# Antibody substitutions at the helical face of a Rhizobiaceae toxin

The target is a toxin from a Rhizobiaceae bacterium, possibly one domain of the full protein. Its site is largely helical, mixing acidic and hydrophobic side chains beside a short strand.

Target sequence: MARYRLSRIADQKIESIYEYSILRFGEAQADSYFLGLHDLFELLASNPLMGQEEPELGDGIRRFLYEAHIVFYRPMSDGVLILDLKGVRQR

Starting antibody Fv: VH: EVQLQQSGPGLVKPSQTLSLTCAISGDSVSRVAVSWNWIRQSPSRGLEWLGRTYYTTKWNNDYAVSVKSRITINPDTSKNQFSLQLNSVTPEDTAVYYCARARKKVIGRRFYYTIDVWGQGTMVTVSS VL: QAVVTQPASVSGSPGQSITISCTGTSSDVGLLDGVSWYQQHPGKAPKLIIYEVDKRPSGISYRFSGSKSGNTASLTISGLQAEDEANYYCSSNQIPISFGGGTKVTVL

Predicted complex (target, then binder):
């Protein structure tokens, strides 16, 4: 079974974004967004090459847009490693 | 570093109300995506979750079925604390009581609530 | 009706590896995906040692590791030491939160 894992950076950012989303939009909307985000992580694990290559950030790094966030990840032998998330207007 | 400091009496008479307080340092009782829990431990029942309070855009509570008719857990945002009140106690309520923080996380298609910080514990004896 | 079960005791000699099981009582395959493990020495509060199956909090020895297969989660203590003698609890971490009955680890 293909699996996804979160880097420490990605895990911490997901937590922070989730907290912000609860305060801004309420728990129901935040929950729905983050359930969908984890569905994307499972999809990426099953299809590691579906994201766009991002060679400027490092060899093997790919990106995929999910609604308000860009997911950065690296394919692995048994799935993907989620490296980071950035808001679509974040530099 | 988050720390939980418990206070309250260690001896309560049957039929009275057990009342404990948990003071939070290094975090806020109103922090979202966490919950503030009470757990008790006795030789006969082991670790037993009693309930929680937590903030979203409003305050919410969940209580264990076994104590739901007798328990109240309240936040106190001005003191950064939360409390336990357990009414009509009997000797069966004798236990060590812990307050605890749990973090809410998504894994797969479900939510999980991991206790990551525990208070020091308060031994409560219910006896005449 | 326990949500998870654990063996009552496990023993090992210093330097050995031991494994403690935490088995769900239902066929719910997702039950233990968020499992955590707690260590409790006598007179002390429980301490989180493993969360989300296999993650180690900062400050927890690499000798502690976790895994999951189907409806059973496992805590492994390698290089067993005297201070590992304690009670160990798993939790499925669903609301209502449920703990296993605990496993007493004895170092021989």
């Amino acid at each position: 079974m293909a699996r996804y894992r979160l880097s420490r950076i990605a895990d911490q950012k997901i937590e922070s974004i989730y907290e912000y989303s609860i305060l801004r939009f309420g728990e129901a909307q935040a929950d729905s967004y983050f359930l969908g985000l984890h569905d994307l992580f499972e999809l990426l694990a099953s299809n590691p090459l579906m994201g766009q290559e991002e060679p400027e950030l490092g060899d093997g790094i790919r990106r995929f847009l999910y609604e308000a966030h860009i997911v950065f990840y690296r394919p692995m032998s048994d799935g993907v490693l989620i490296l980071d998330l950035k808001g679509v207007r974040q530099r | 570093e988050v720390q939980l400091q418990q206070s309250g009496p260690g001896l309560v008479k049957p039929s009275q109300t057990l009342s404990l307080t948990c003071a939070i340092s290094g975090d806020s009782v109103s922090r979202v995506a966490v919950s503030w829990n009470w757990i008790r431990q006795s030789p006969s029942r082991g670790l037993e979750w009693l309930g929680r309070t937590y903030y979203t855009t409003k305050w919410n509570n969940d209580y264990a079925v076994s104590v739901k008719s007798r328990i109240t857990i309240n936040p106190d945002t001005s003191k950064n604390q939360f409390s336990l009140q357990l009414n009509s106690v009997t000797p069966e309520d004798t236990a060590v009581y812990y307050c605890a923080r749990a973090r809410k996380k998504v894994i797969g298609r479900r939510f999980y609530y991991t206790i990551d910080v525990w208070g020091q514990g308060t031994m409560v004896t219910v006896s005449s | 009706q326990a949500v998870v079960t654990q063996p009552a005791s496990v023993s090992g000699s210093p330097g050995q590896s031991i494994t403690i099981s935490c088995t769900g009582t239902s066929s719910d395959v997702g039950l233990l995906d968020g499992v955590s493990w707690y260590q409790q020495h006598p007179g002390k509060a429980p301490k989180l040692i493993i969360y989300e199956v296999d993650k180690r909090p900062s400050g927890i020895s690499y000798r502690f590791s976790g895994s999951k297969s189907g409806n059973t989660a496992s805590l492994t203590i390698s290089g067993l030491q005297a201070e590992d003698e304690a009670n160990y609890y798993c939790s499925s971490n669903q609301i209502p939160i449920s703990f296993g009955g605990g496993t007493k680890v004895t170092v021989l």

All structures are computer models, and effects on binding are predicted from them, not measured. Antibody residues are marked HC (heavy chain) or LC (light chain), and unmarked residues are the target's. Numbering is sequential along each chain. The parent sequence is the best design so far.

## The heavy-chain loops and the helices

Trial 1 combines HC Arg109Ser and HC Phe111Asn in CDR-H3. The arginine forms a salt bridge with Asp39, and the phenylalanine rests against Asp31 and Leu35. The variant ranks far lower, with no reliable pose. Small polar side chains probably cannot cover the same surface.

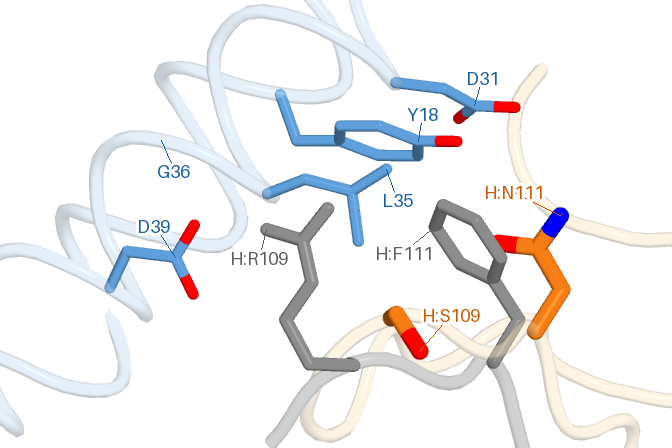
HC Arg109Ser and HC Phe111Asn near Asp31, Leu35 and Asp39, with old side chains gray, new ones orange and target residues blue. Here and below, any dashes link polar atoms that lie close in one sampled model; only those that persist from model to model count as bonds in the text.

Trial 2 repeats HC Phe111Asn with HC Arg31Ile and HC Gly108Leu. HC Arg31 pairs with Glu15 and Glu19, while the glycine grazes Tyr4, His38 and Glu42. Affinity is expected to fall sharply, and placement is uncertain. Losing both charge pairing and aromatic packing is a plausible cause.

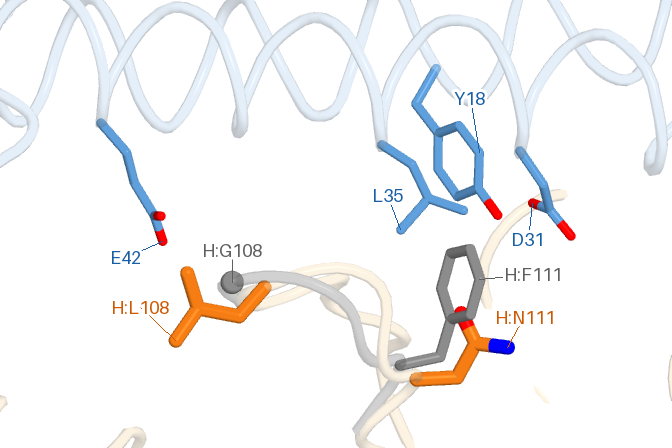
HC Phe111Asn and HC Gly108Leu overlaid on the parent pose, near Asp31, Leu35 and Glu42.

In trial 3, HC Ala33Pro, HC Tyr54Lys and HC Arg103Gln replace residues that respectively touch Tyr18, brush Glu27 and pair with Glu15. The set ranks much lower and yields no trustworthy complex. Proline may distort CDR-H1, and glutamine lacks the charge for a salt bridge.

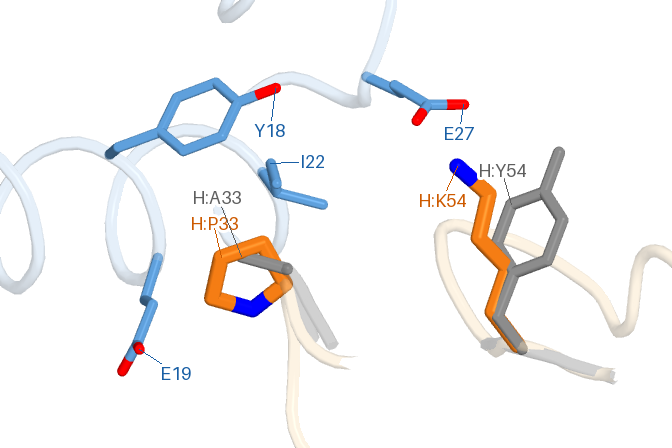
HC Ala33Pro and HC Tyr54Lys overlaid on the parent pose, near Tyr18, Glu19, Ile22 and Glu27.

Trial 4 alters the Tyr18 and Asp39 contacts through HC Ala33Gln and HC Arg109Tyr, adding LC Asp54Asn at a position with no stable contact. A large reduction in affinity is expected. Without a dependable pose, the cause is unresolved.

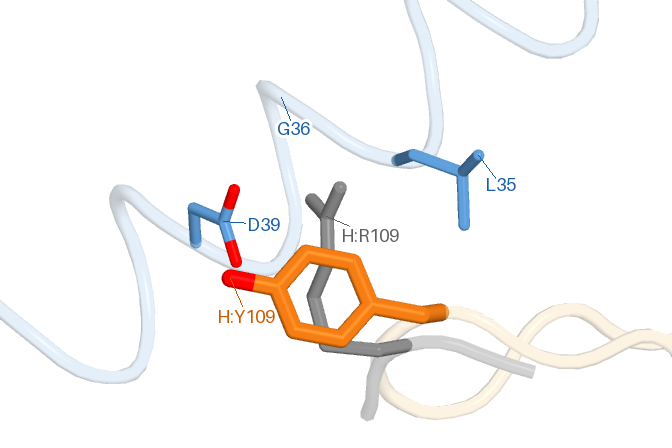
HC Arg109Tyr overlaid on the parent pose, near Leu35 and Asp39.

Trial 5 makes HC Arg31Ser, HC Ser35Thr and HC Lys105Arg. The arginine pairs with Glu15 and Glu19, the lysine with Asp11, and the serine has no steady partner. The result ranks far lower, its pose uncertain. Position 105 stays positive, so the charge lost at HC 31 is the likelier cause.

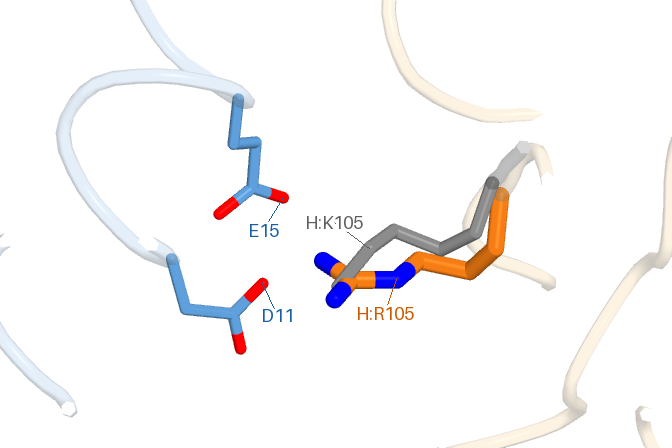
HC Lys105Arg overlaid on the parent pose, near Asp11 and Glu15.

Trial 6 changes the partners of Glu15 and Asp39, with HC Arg103Lys and HC Arg109Gln. Predicted affinity drops steeply, and no clear pose emerges. Lysine keeps the charge but may miss arginine's reach, though the glutamine could equally be responsible.

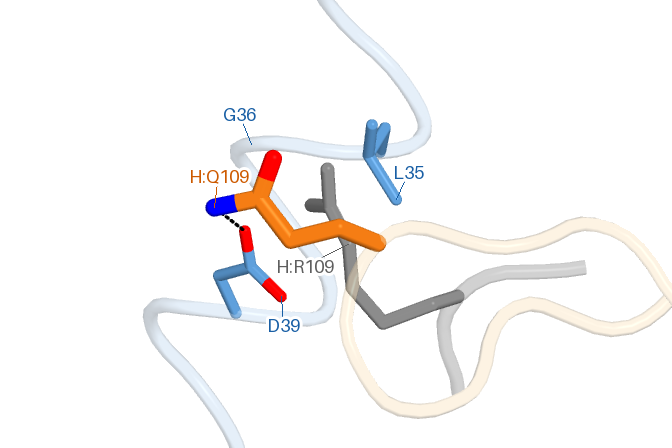
HC Arg109Gln near Leu35 and Asp39.

Trial 7 pairs HC Arg31Asn, at the bridge to Glu15 and Glu19, with HC Tyr54Lys, at the fringe by Glu27. This ranks much lower and cannot be placed reliably. Net charge is unchanged, which suggests that its location matters.

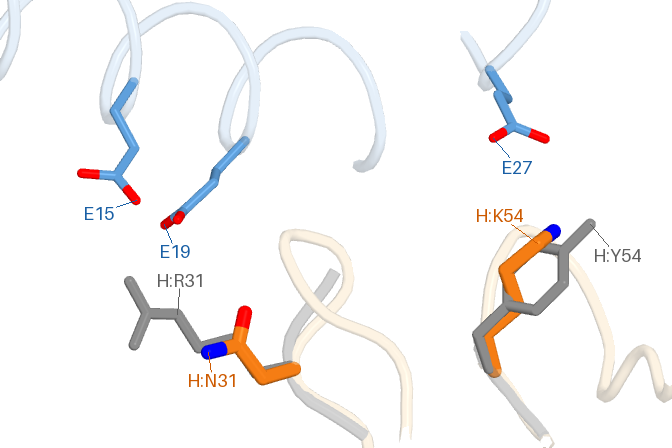
HC Tyr54Lys and HC Arg31Asn overlaid on the parent pose, near Glu15, Glu19 and Glu27.

## Around Tyr18 and Ile22

Trial 8 introduces HC Ala33Leu and LC Lys55Arg. The alanine touches Tyr18, and the lysine only skims Asp11. The pair is expected to enhance affinity greatly and becomes the parent sequence.

Leucine lies against Glu15, Tyr18, Glu19 and Ile22, probably filling space that alanine leaves empty. Tyr18 loses its hydrogen bond and packing with HC Lys104 but gains HC Val106. LC Arg55 remains marginal, so leucine is the likelier contributor, although it is not tested alone.

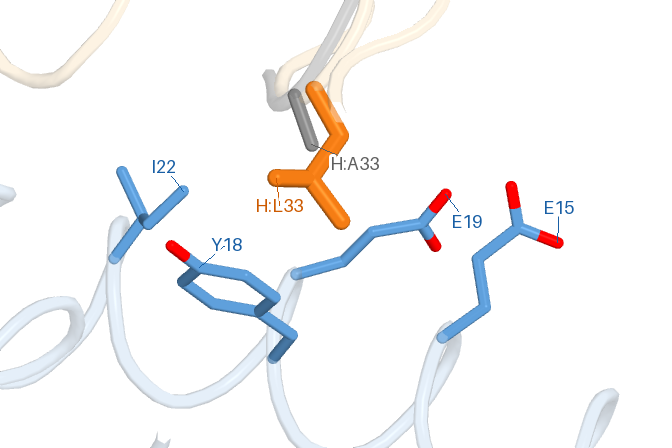
HC Ala33Leu among Glu15, Tyr18, Glu19 and Ile22.

Trial 9 tests HC Tyr55Glu, which replaces a light touch on Leu23, and HC Gly108Ile, beside Tyr4, His38 and Glu42. The ranking is essentially unchanged, and the parent stays. Glutamate finds no steady partner and isoleucine merely brushes Glu42. In a shifted pose, HC Val32 trades Ile22 and Leu23 for Glu15 and Tyr18, HC Leu33 reaches Phe34, and HC Arg31 releases Glu19. Gains and losses seem to cancel.

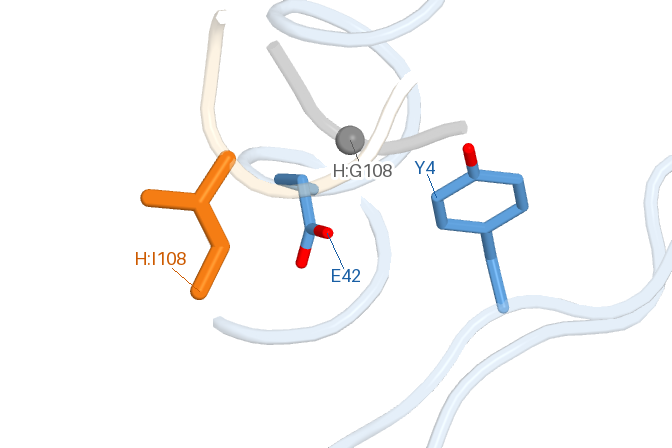
HC Gly108Ile near Tyr4 and Glu42.

Trial 10 applies HC Leu33Thr to the leucine packed by Tyr18 and Ile22, and HC Thr56Ser to a contact with Ile22 and Glu27. It ranks far lower. The new threonine hydrogen-bonds to Glu19, the serine does so to Glu27, and HC Lys104 regains Tyr18. However, both substituted positions lose Ile22, and the added polar contacts apparently cannot make up for lost hydrophobic burial.

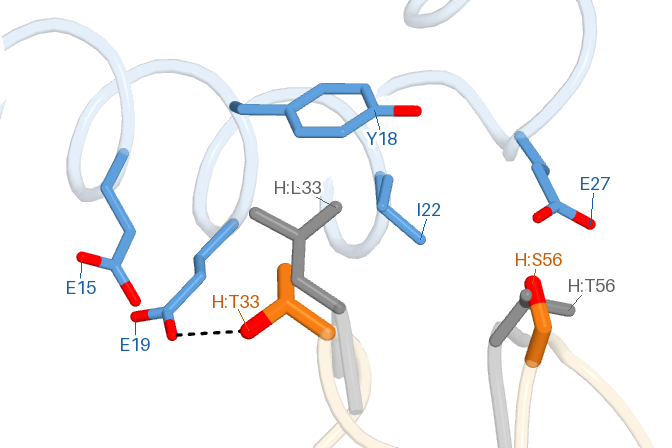
HC Leu33Thr and HC Thr56Ser near Tyr18, Glu19, Ile22 and Glu27.

In trial 11, HC Lys104His replaces the partner of Glu27 and Asp31, and HC Val106Arg replaces packing against Tyr18 and His38. Much weaker binding is predicted, with no settled pose. Histidine is mostly neutral, and arginine may be too long and polar for valine's niche.

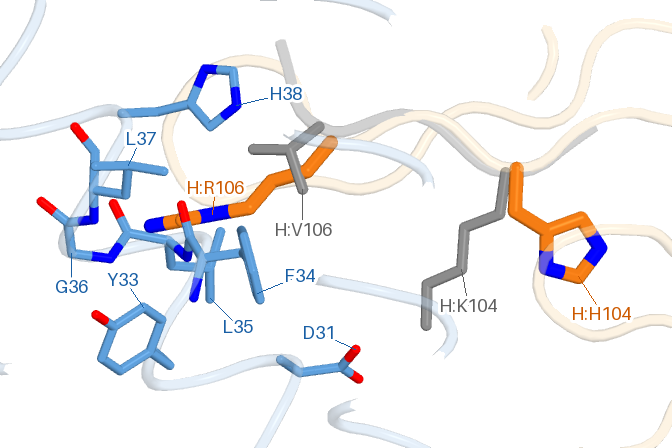
HC Val106Arg and HC Lys104His overlaid on the parent pose, near Asp31, Phe34, Leu35 and His38.

Trial 12 combines HC Leu33Ile, by Tyr18 and Ile22, with HC Arg103Glu and HC Lys104Thr, at the bridges to Glu15, Glu27 and Asp31. The design ranks far lower and lacks a credible pose. Glutamate probably repels Glu15 and threonine gives up a charge, so little can be concluded about isoleucine.

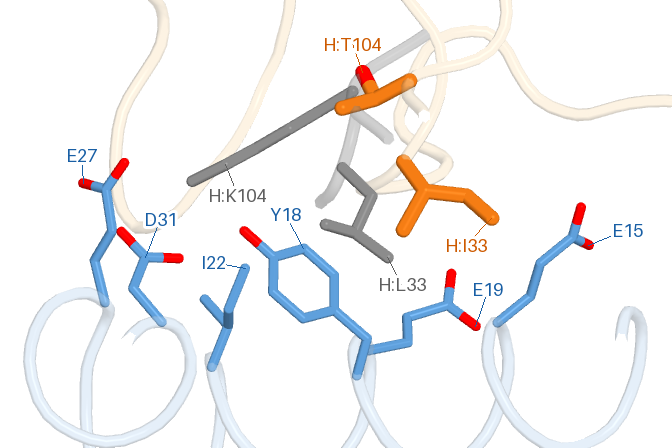
HC Leu33Ile and HC Lys104Thr near Glu15, Tyr18, Ile22, Glu27 and Asp31.

Trial 13 makes HC Thr57Val, HC Phe111Thr and LC Arg55Tyr. The threonine skirts Ile22, Leu23 and Gly26, the phenylalanine covers Asp31 and Leu35, and the arginine skims Asp11. These are expected to reduce affinity markedly, and the pose is undetermined. Losing the phenyl ring is the main suspect, since the other contacts are slight.

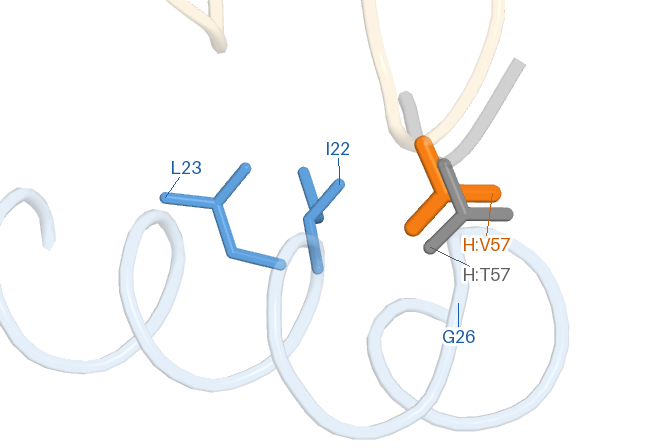
HC Thr57Val near Ile22, Leu23 and Gly26.

## Leu35, Asp39 and the edges of the site

Trial 14 brings together HC Val32Leu, where valine meets Glu19, Ile22 and Leu23, and HC Arg109Ala, at Asp39. It ranks much lower. Leucine loses Ile22 despite its size, and alanine scarcely reaches Leu35 or Asp39. HC Arg31 also loses Glu19 and HC Val106 loses Tyr18, suggesting a looser fit overall.

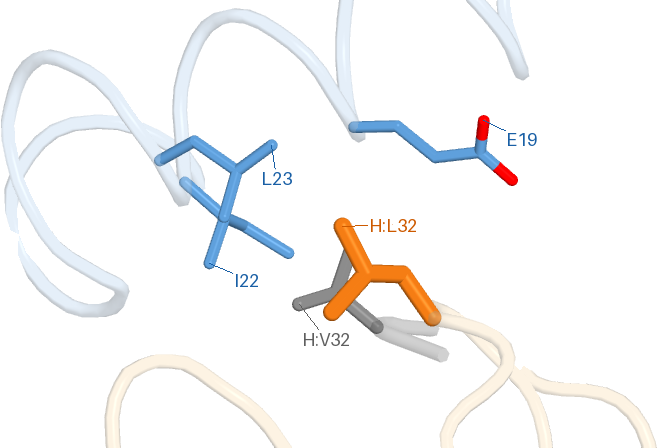
HC Val32Leu near Glu19, Ile22 and Leu23.

Trial 15 uses HC Arg109His and HC Arg110Gln. The first arginine lies against Asp39 in a salt bridge, while the second grazes Leu35. The variant ranks higher, and both substitutions are carried forward.

Histidine hydrogen-bonds to Asp39 and packs against both it and Leu35, which HC Val106 now also reaches. Glutamine stays peripheral, and LC Arg55 sits near the like-charged Arg5. Better coverage of Leu35 may outweigh the lost salt bridge, though the two substitutions are not separated.

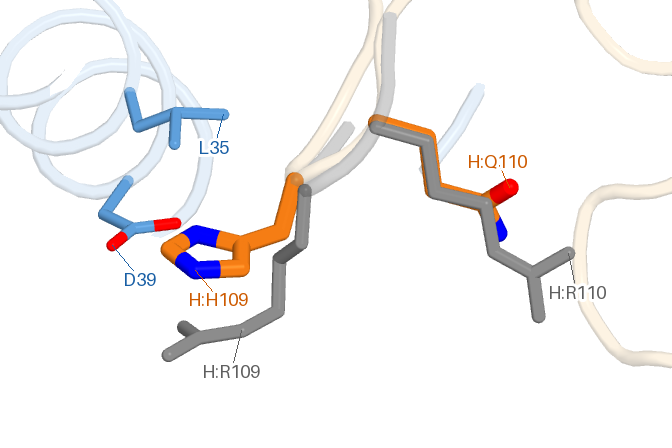
HC Arg109His and HC Arg110Gln near Leu35 and Asp39.

Trial 16 comprises HC Val106Gly, HC His109Asn and HC Phe111Ser. All the old residues touch Leu35, and between them Tyr18, Asp31, His38 and Asp39. A large loss of affinity is expected, with no convincing pose. The smaller residues probably leave Leu35 exposed.

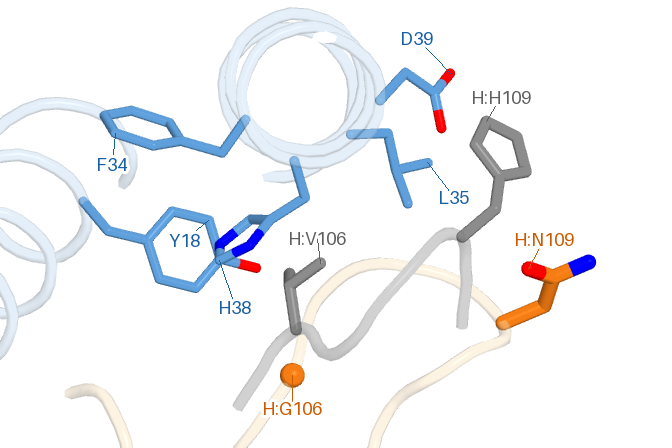
HC Val106Gly and HC His109Asn near Tyr18, Leu35, His38 and Asp39.

Trial 17 joins HC Lys105Arg, at the Asp11 bridge, with HC Asn60His and LC Gly30Arg, where neither old residue has a steady contact. This is expected to enhance affinity and becomes the parent sequence.

HC Arg105 keeps Asp11, HC His60 brushes Glu27, and LC Arg30 forms a new salt bridge with Glu42. That bridge from CDR-L1 is the likeliest source of the gain. The result also suggests that HC Lys105Arg is not what drives the drop in trial 5.

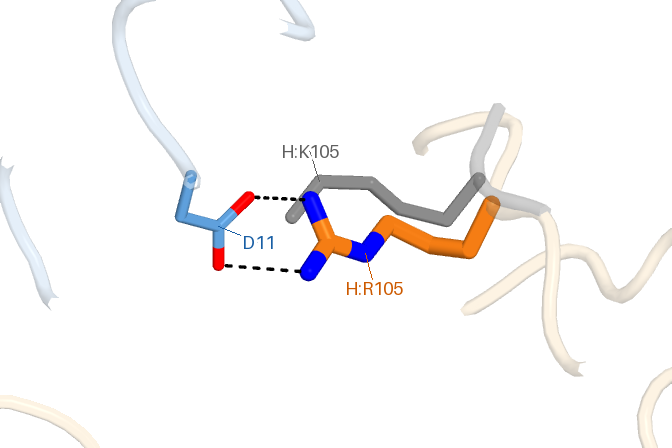
HC Lys105Arg beside Asp11.

Trial 18 makes HC His109Arg, at the contact with Leu35 and Asp39, and LC Arg30Lys, at the Glu42 bridge. It ranks lower. Arginine restores the Asp39 salt bridge but gives up Leu35, while lysine fails to hold Glu42. Either loss could explain the decline.

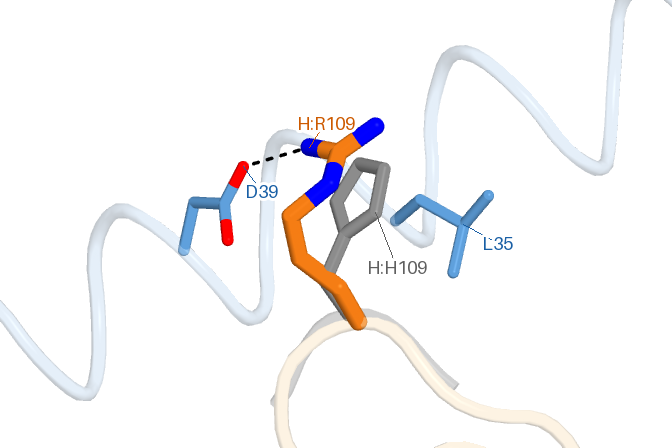
HC His109Arg near Leu35 and Asp39.

## The whole interface

The best design comes from trial 17. It carries HC Ala33Leu, HC Asn60His, HC Lys105Arg, HC Arg109His, HC Arg110Gln, LC Gly30Arg and LC Lys55Arg, and ranks far higher than the start, with a confidently modelled interface.

Final sequence: VH: EVQLQQSGPGLVKPSQTLSLTCAISGDSVSRVLVSWNWIRQSPSRGLEWLGRTYYTTKWHNDYAVSVKSRITINPDTSKNQFSLQLNSVTPEDTAVYYCARARKRVIGHQFYYTIDVWGQGTMVTVSS VL: QAVVTQPASVSGSPGQSITISCTGTSSDVRLLDGVSWYQQHPGKAPKLIIYEVDRRPSGISYRFSGSKSGNTASLTISGLQAEDEANYYCSSNQIPISFGGGTKVTVL

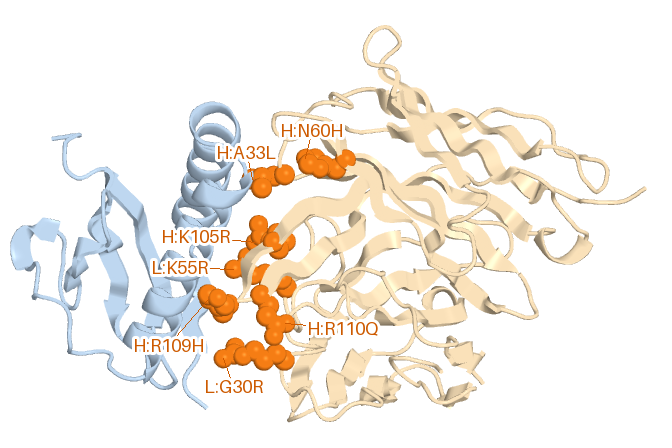
The final complex, with the target pale blue, the antibody pale orange and side chains that differ from the start as orange spheres.

The predictions favor close packing on the helices. HC Val32, Leu33 and Thr56 gather around Ile22, with the leucine also covering Tyr18. HC Val106, His109 and Phe111 cover Leu35, and the histidine also hydrogen-bonds to Asp39. The CDR-H3 backbone bonds to Tyr4 and His38.

Around this packing, they favor precisely placed charges: HC Arg31 at Glu19, HC Arg103 at Glu15, HC Lys104 at Glu27 and Asp31, HC Arg105 and LC Arg55 at Asp11, and LC Arg30 at Glu42. LC Asp54 complements Arg5.

They disfavor smaller or polar replacements at HC 33, 106 and 111, and loss of positive charge at HC 31, 103 or 104, although all this evidence comes from combined substitutions. Positive charge is not favored everywhere: beside Asp39, the preferred design uses a ring that can both hydrogen-bond and pack.